The target was a muconolactone isomerase domain-containing protein from Sulfolobaceae: MMLFLLWFKIKQPTNITQKQLMEIWKREAEAAMPAVKAGKIKGLYKVTGRREVVAIIDVNSHEELDGILETLPIVKELGHSLTIEVTAIHPYENFYELMKKLLQ

The starting design was an 89-residue minibinder: HPPSKRARRFRRKLQRMIRDGESDIDIVAFFLKFLNNGKYSPEDWKVIDEAKDELAEYLRRSASSSSSEDSSESEAYISYVDFFLKLAR

A model of the two together, with the target as the first chain:
Amino acid sequence: MMLFLLWFKIKQPTNITQKQLMEIWKREAEAAMPAVKAGKIKGLYKVTGRREVVAIIDVNSHEELDGILETLPIVKELGHSLTIEVTAIHPYENFYELMKKLLQ
Amino acid sequence: HPPSKRARRFRRKLQRMIRDGESDIDIVAFFLKFLNNGKYSPEDWKVIDEAKDELAEYLRRSASSSSSEDSSESEAYISYVDFFLKLAR
């Protein structure tokens, strides 16, 4: 279908402590594990040394992607302290197959 | 039309996993995995909705027997379930 790389960037909110942020983050990470295990989230990675997470999601349309970006539980928890960069990607094997077809 | 065998079997297995004390991650993953596979009839969706209610009740009950931190955790699980349920519908 359509794959997107979502790059979450989290700033320390001014109204909570570092410990409170760690508790929120632990809870959200734990709640996401079933979706990873079920294959609903294709990949989920913590960026080492930064308050950043990378997710890979498969959706059926741009409209579904926007629905996710507006309703995602972590967005609701962290609000304006969270930014998300969106990059369209596809499997490298599909790119390889395309190159083969174009060169015959 | 009655719900499919597949939907009825799914609900029974979910109930069994809850009863047997399998991990919350495994139980929720099992629920979400069922959403991967299909076009479901309205009768199947009714079964799925009932199963979701049972799962949410279990998660909330499990949290209230623990610390207050766990009540936030159960709501996070339920939010992900609701989100992917809405997306699959």
């Amino acid at each position: 279908m359509m794959l997107f790389l979502l790059w979450f960037k989290i700033k320390q909110p001014t109204n909570i402590t570092q410990k409170q942020l760690m508790e929120i983050w632990k809870r959200e990470a734990e709640a996401a594990m079933p979706a990873v295990k079920a294959g609903k989230i294709k990949g989920l990675y913590k960026v080492t040394g930064r308050r950043e997470v990378v997710a890979i999601i498969d959706v059926n349309s741009h409209e579904e992607l926007d629905g996710i970006l507006e309703t995602l539980p972590i967005v609701k928890e962290l609000g304006h302290s969270l930014t998300i960069e969106v990059t369209a990607i596809h499997p490298y094997e599909n790119f390889y197959e395309l190159m083969k077809k174009l060169l015959q | 039309h009655p719900p499919s065998k597949r939907a009825r079997r799914f609900r029974r297995k979910l109930q069994r996993m809850i009863r047997d004390g399998e991990s919350d991650i495994d139980i929720v993953a099992f629920f979400l995995k069922f959403l991967n596979n299909g076009k479901y009839s309205p009768e199947d969706w009714k079964v799925i909705d009932e199963a979701k209610d049972e799962l949410a009740e279990y998660l909330r009950r499990s949290a209230s027997s623990s610390s207050s931190e766990d009540s936030s955790e159960s709501e996070a699980y339920i939010s992900y379930v609701d989100f992917f349920l809405k997306l699959a519908r």

The site was largely helical, with nonpolar target residues (A31, A32, P34, A35, I68, P73) bordered by charged ones (E23, R27, E30, K37, K40, E64). Binder helix 2 covered the target from M33 to K40, while helix 4 contributed the aromatic rings of Y77, Y80, F83 and F84. All structures and binding effects described here were computed, not measured.

The first mutant, I25->V + Y80->M, altered binder residues that lay against target M33 and P34 and against A31, A32 and P73, respectively. It was predicted to bind worse than the starting design, which remained the current lead. No reliable complex emerged, although both smaller side chains may have covered less nonpolar surface.

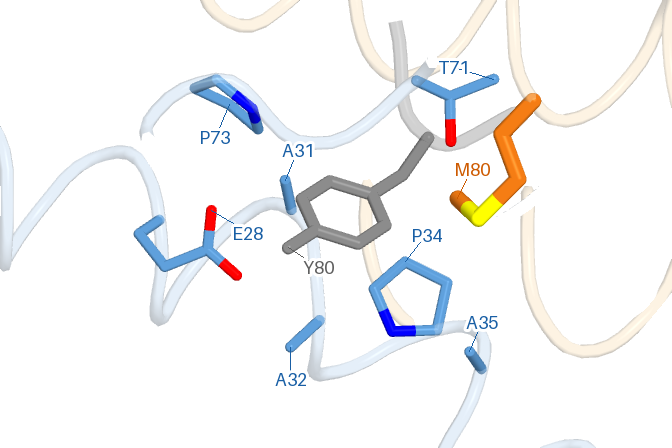
Y80->M near target A31, A32 and P73, with the old side chain gray, the new one orange and target residues blue. These views use one predicted model apiece and draw its polar contacts as dashes; some don't hold up in repeat predictions, and the text doesn't count them.

In L32->M + L87->E, the first leucine had touched target P34 and A35, and the second target E64. This mutant ranked lower, and its placement was uncertain. A glutamate facing E64 could have been repelled.

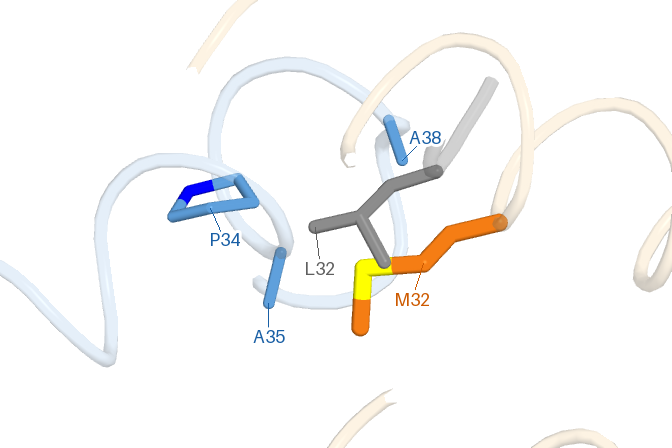
L32->M beside target P34, A35 and A38.

K33->D + E69->Y replaced a lysine that grazed target A38 and a glutamate that formed a salt bridge with target R27, near the like-charged E23. The result was a predicted loss. Tyrosine could not preserve that ion pair, but without a dependable structure the cause stayed open.

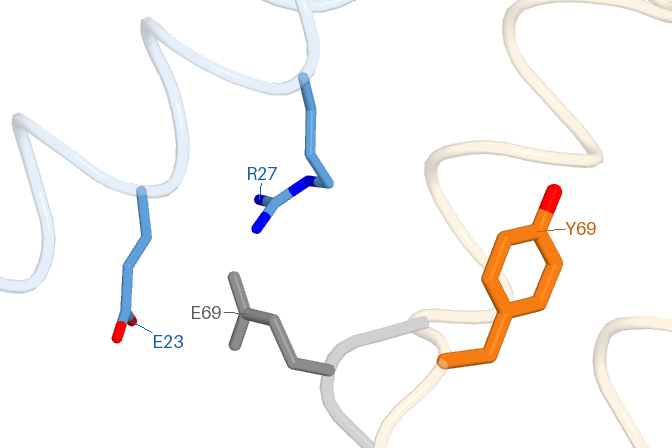
E69->Y beside target E23 and R27.

E73->Q neutralized a binder glutamate that rested on target R27, close to the negative charge of E30. The mutant was predicted to bind far better and became the current lead. Q73 lay against both target residues and hydrogen-bonded to the R27 backbone. Target E30 also gained a hydrogen bond from binder Y77 and a contact with binder I25. The amide probably relieved repulsion and supplied a hydrogen-bond donor while keeping the reach of glutamate.

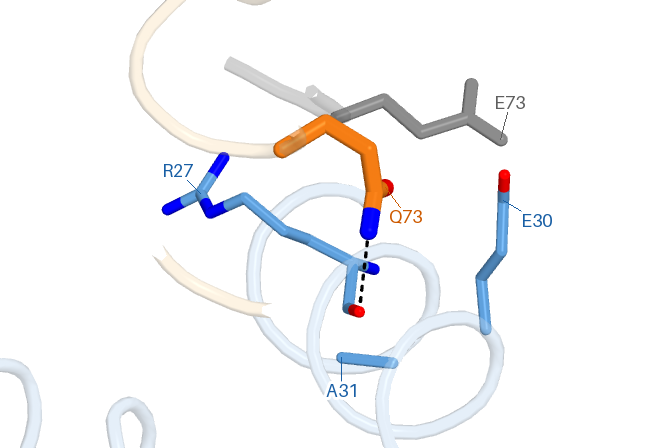
E73->Q with target R27, E30 and A31.

Y77->W + L87->S changed the tyrosine that bonded to target E30 and covered A31 and P34, along with the leucine on target E64. A large predicted loss followed, with no well-defined complex. Tryptophan is bulkier and lacks the hydroxyl, which may have spoiled the fit beside E30.

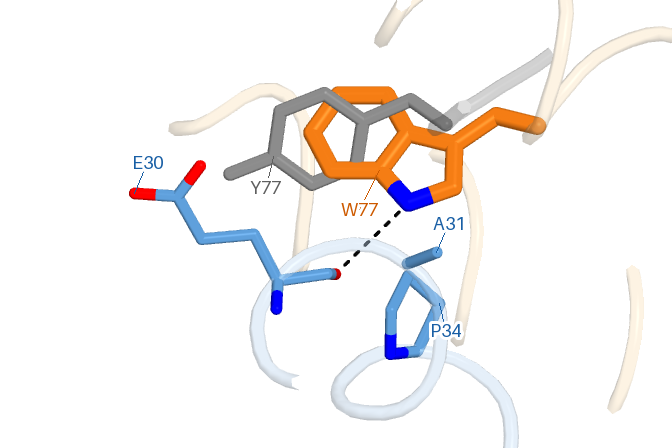
Y77->W with target E30, A31 and P34.

I25->E + Q73->A involved both the isoleucine on target E30, M33 and P34 and the glutamine bonded to the target R27 backbone. The pair ranked far lower and could not be placed reliably. Plausibly, it returned a negative charge to the neighborhood of E30 while deleting a useful amide.

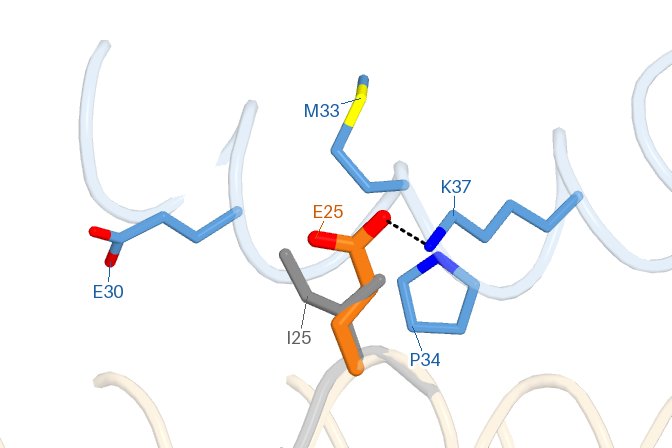
I25->E near target E30, M33, P34 and K37.

Y77->W + Y80->F exchanged two binder tyrosines. In the current lead, Y77 hydrogen-bonded to target E30, and Y80 to target E28 while lying among A31, A32, L72 and P73. The replacements were predicted to destabilize the complex greatly. No trustworthy geometry resulted, but the loss of both hydroxyls was a possible cause.

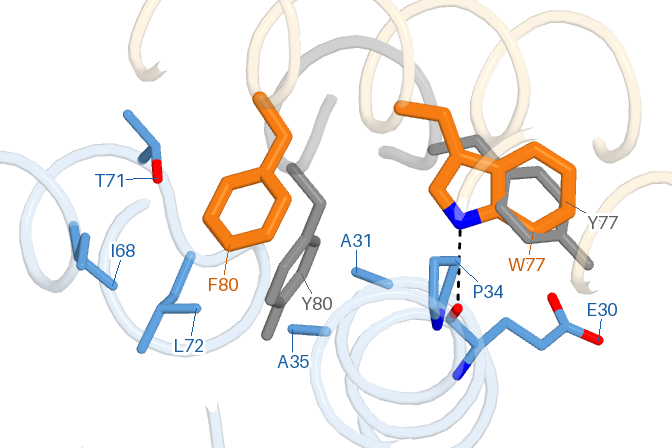
Y77->W + Y80->F among target E30, A31, P34 and L72.

In L35->N + E69->N, the leucine had only brushed target K40, whereas the glutamate had paired with target R27. This mutant was predicted to bind far worse. Its binding mode was unresolved; the missing salt bridge or the low helix propensity of asparagine might have contributed.

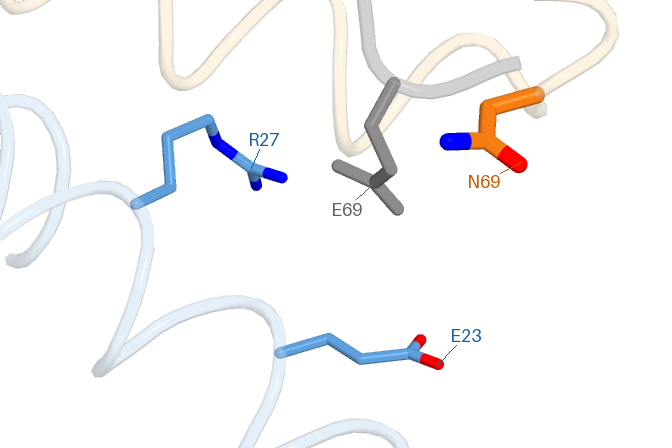
E69->N near target E23 and R27, with the mutant superimposed on the earlier design's pose.

A76->W put a large ring in place of a methyl group that touched target P73. It ranked far lower. The tryptophan reached target R27, E28, P73, I74 and E77, while binder I25 lost its contact with target E30. The added bulk seems to have shifted the binder, so that a wider local contact came at the expense of the overall fit.

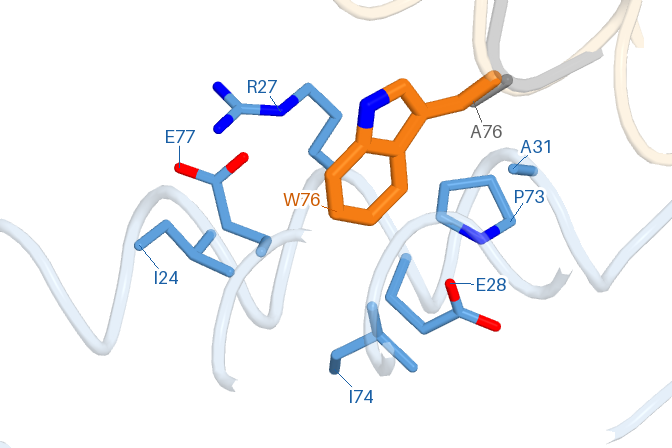
A76->W among target R27, E28, P73, I74 and E77.

I25->F + Q73->D replaced the isoleucine spanning target E30, M33 and P34 and the glutamine against target R27 and E30. The predicted loss was large. F25 touched target K37 instead of E30, D73 made no bond to the R27 backbone, and binder Y77 lost its hydrogen bond to E30. A carboxylate again sat near E30, consistent with the repulsion inferred for the original glutamate.

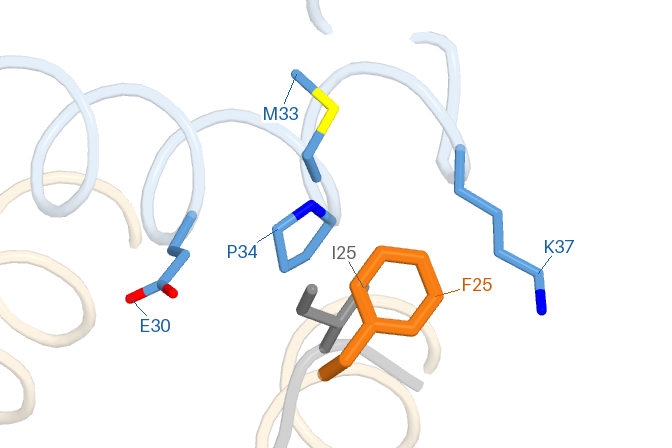
I25->F beside target E30, M33, P34 and K37.

V28->E + S72->A altered a valine on target P34 and a serine on target R27. Binding was predicted to be much worse, and the partners had no clear arrangement. Pressing a charge against the nonpolar proline ring may have been costly.

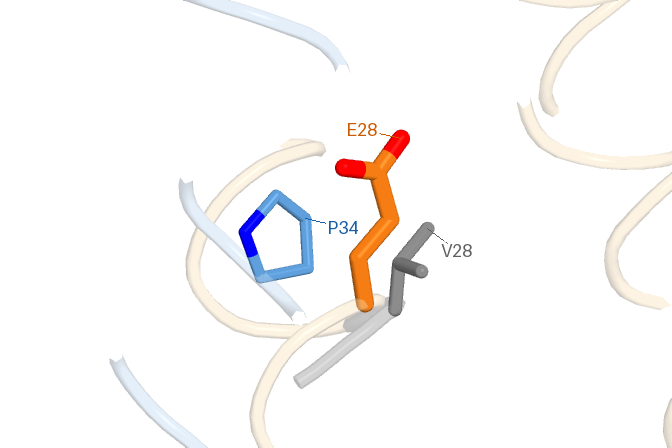
V28->E near target P34, with the mutant overlaid on the earlier design's pose.

A76->W + Y77->Q changed neighboring binder residues, the alanine on target P73 and the tyrosine over target E30, A31 and P34. The mutant ranked lower than the current lead. W76 made the same contacts as it had alone, Q77 touched only A31, and binder Q73 switched its hydrogen bond from the target R27 backbone to E30. The smaller residue at 77 may have partly accommodated the tryptophan, since the loss was milder than with W76 alone.

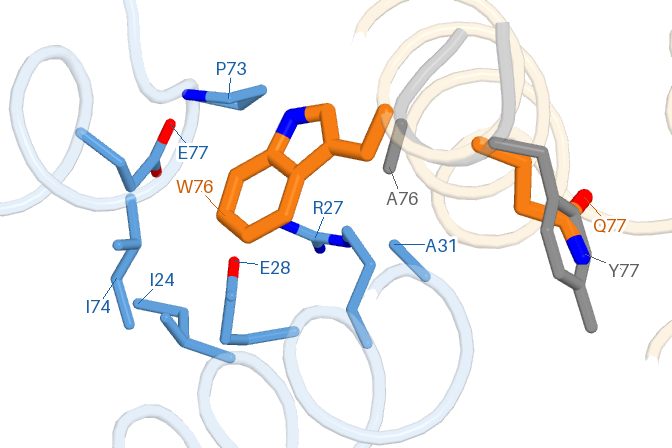
A76->W + Y77->Q with target R27, E28, A31 and P73.

In A29->W + E69->T, the alanine had sat against target P34 and K37, and the glutamate had paired with target R27. This combination was predicted to destabilize the complex severely. W29 additionally reached target A38, and binder F84 met target I41, but T69 made no lasting contact. The salt bridge from binder D26 to target K37 disappeared, as did the contact of binder I25 with target M33, suggesting that the ring displaced helix 2.

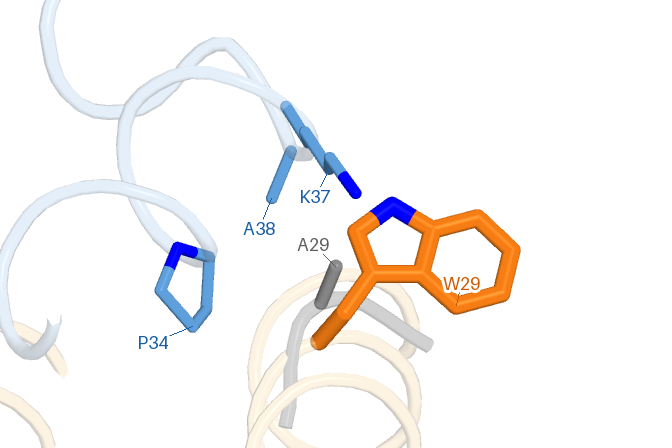
A29->W against target P34, K37 and A38.

A29->L + E69->L placed leucines at the same two positions, facing target P34 and K37 and target R27. It ranked far lower. L29 reached target A38, L69 scarcely met R27, and the D26 salt bridge and I25 contact with M33 were again lost, together with the bond from binder Y77 to target E30. The shared pattern suggested little room at position 29, although both mutants also removed the charge at 69.

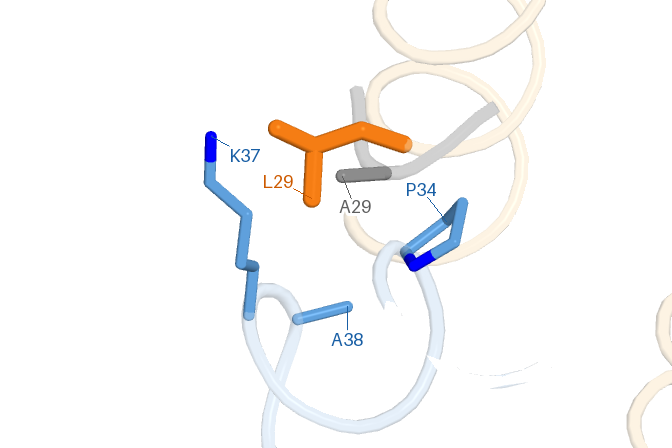
A29->L against target P34, K37 and A38.

E69->D + S72->K changed two binder neighbors of target R27, its salt-bridge partner and the serine resting on it. The mutant was predicted to bind better and became the current lead. D69 made only marginal contact with R27, while K72 lay against that arginine despite their like charges. These contacts did not explain the gain.

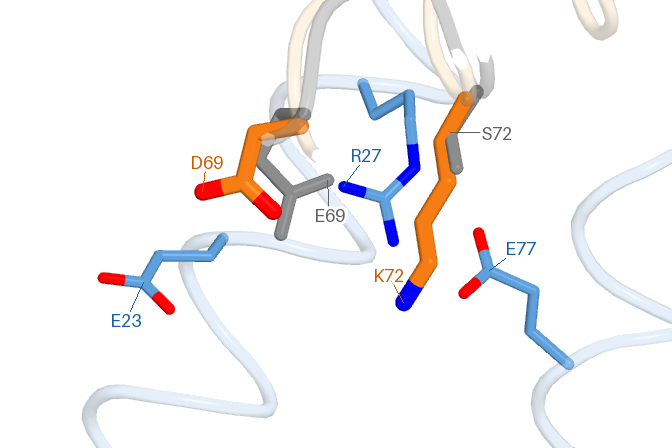
E69->D + S72->K near target E23, R27 and E77.

L32->F + K33->Y introduced rings where leucine had covered target P34 and A35 and lysine had leaned on target A38. A predicted loss resulted. F32 extended to target K40 and Y33 hydrogen-bonded to the target K37 backbone, so the contacts offered no evident reason for the decline.

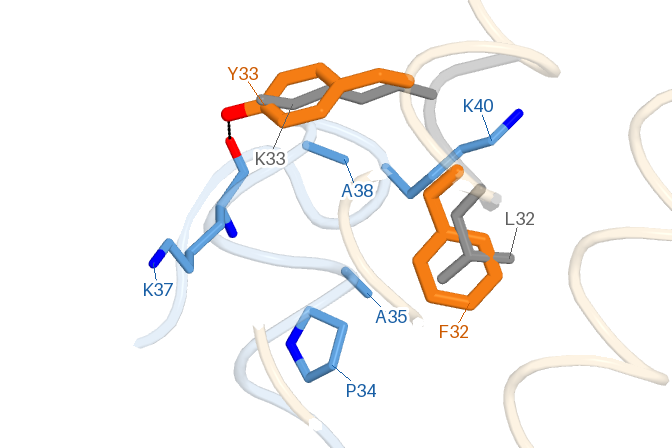
L32->F + K33->Y with target P34, A35, K37, A38 and K40.

S79->A + L87->S replaced a serine on target P73 and a leucine on target E64. The pair was predicted to stabilize the complex and was kept. A79 retained the proline contact, while S87 hydrogen-bonded to E64 and, through its backbone, to target N60. Each side chain plausibly matched the polarity of its partner better, though neither was tested alone.

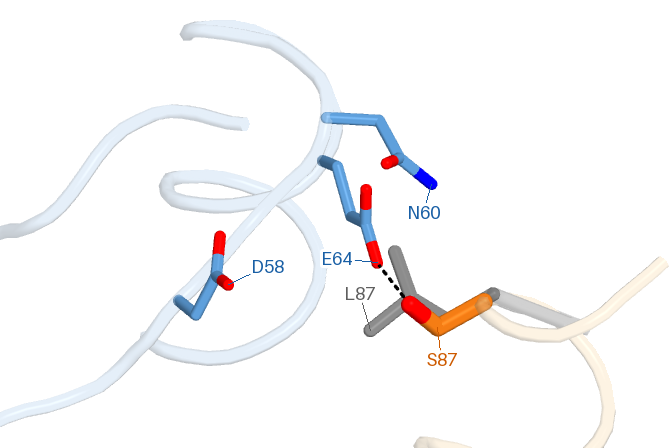
L87->S near target D58, N60 and E64.

The best design therefore carried E69->D + S72->K + E73->Q + S79->A + L87->S and ranked far higher than the start. In its confidently modelled complex, D69 formed a salt bridge with target R27. Its sequence was: HPPSKRARRFRRKLQRMIRDGESDIDIVAFFLKFLNNGKYSPEDWKVIDEAKDELAEYLRRSASSSSSDDSKQSEAYIAYVDFFLKSAR

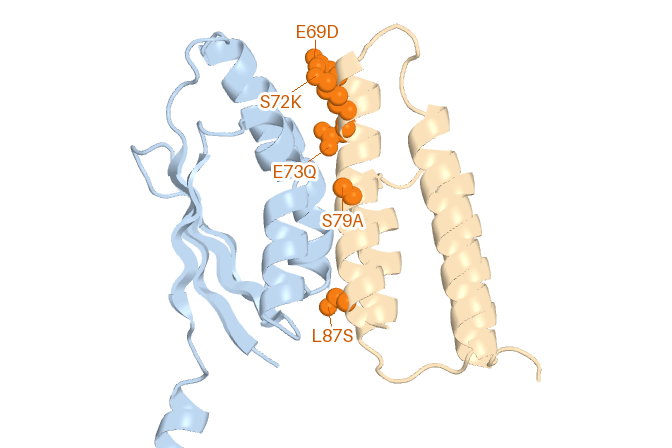
The final complex, with the target pale blue, the binder pale orange and side chains that differ from the start as orange spheres.

The predictions favored a binder that covered the target surface around P34 with modest aliphatic side chains (I25, V28, A29, L32), flanked by D26 pairing with target K37 and N36 bonding to target A38 and K40. On helix 4, Y77 and Y80 combined ring packing with hydrogen bonds to target E30 and E28, while F83 and F84, never varied, extended the nonpolar contact. The clearest preference was for a neutral amide at binder position 73. Alanines at 76 and 79 suited target P73, and serine at 87 suited target E64, although the evidence for 79 and 87, as for D69 and K72, came from paired replacements. Mutants with an acid near target E30 or P34, extra bulk at binder positions 29 or 76, a neutral residue at 69, or either interface tyrosine replaced all ranked lower, even when they gained contacts.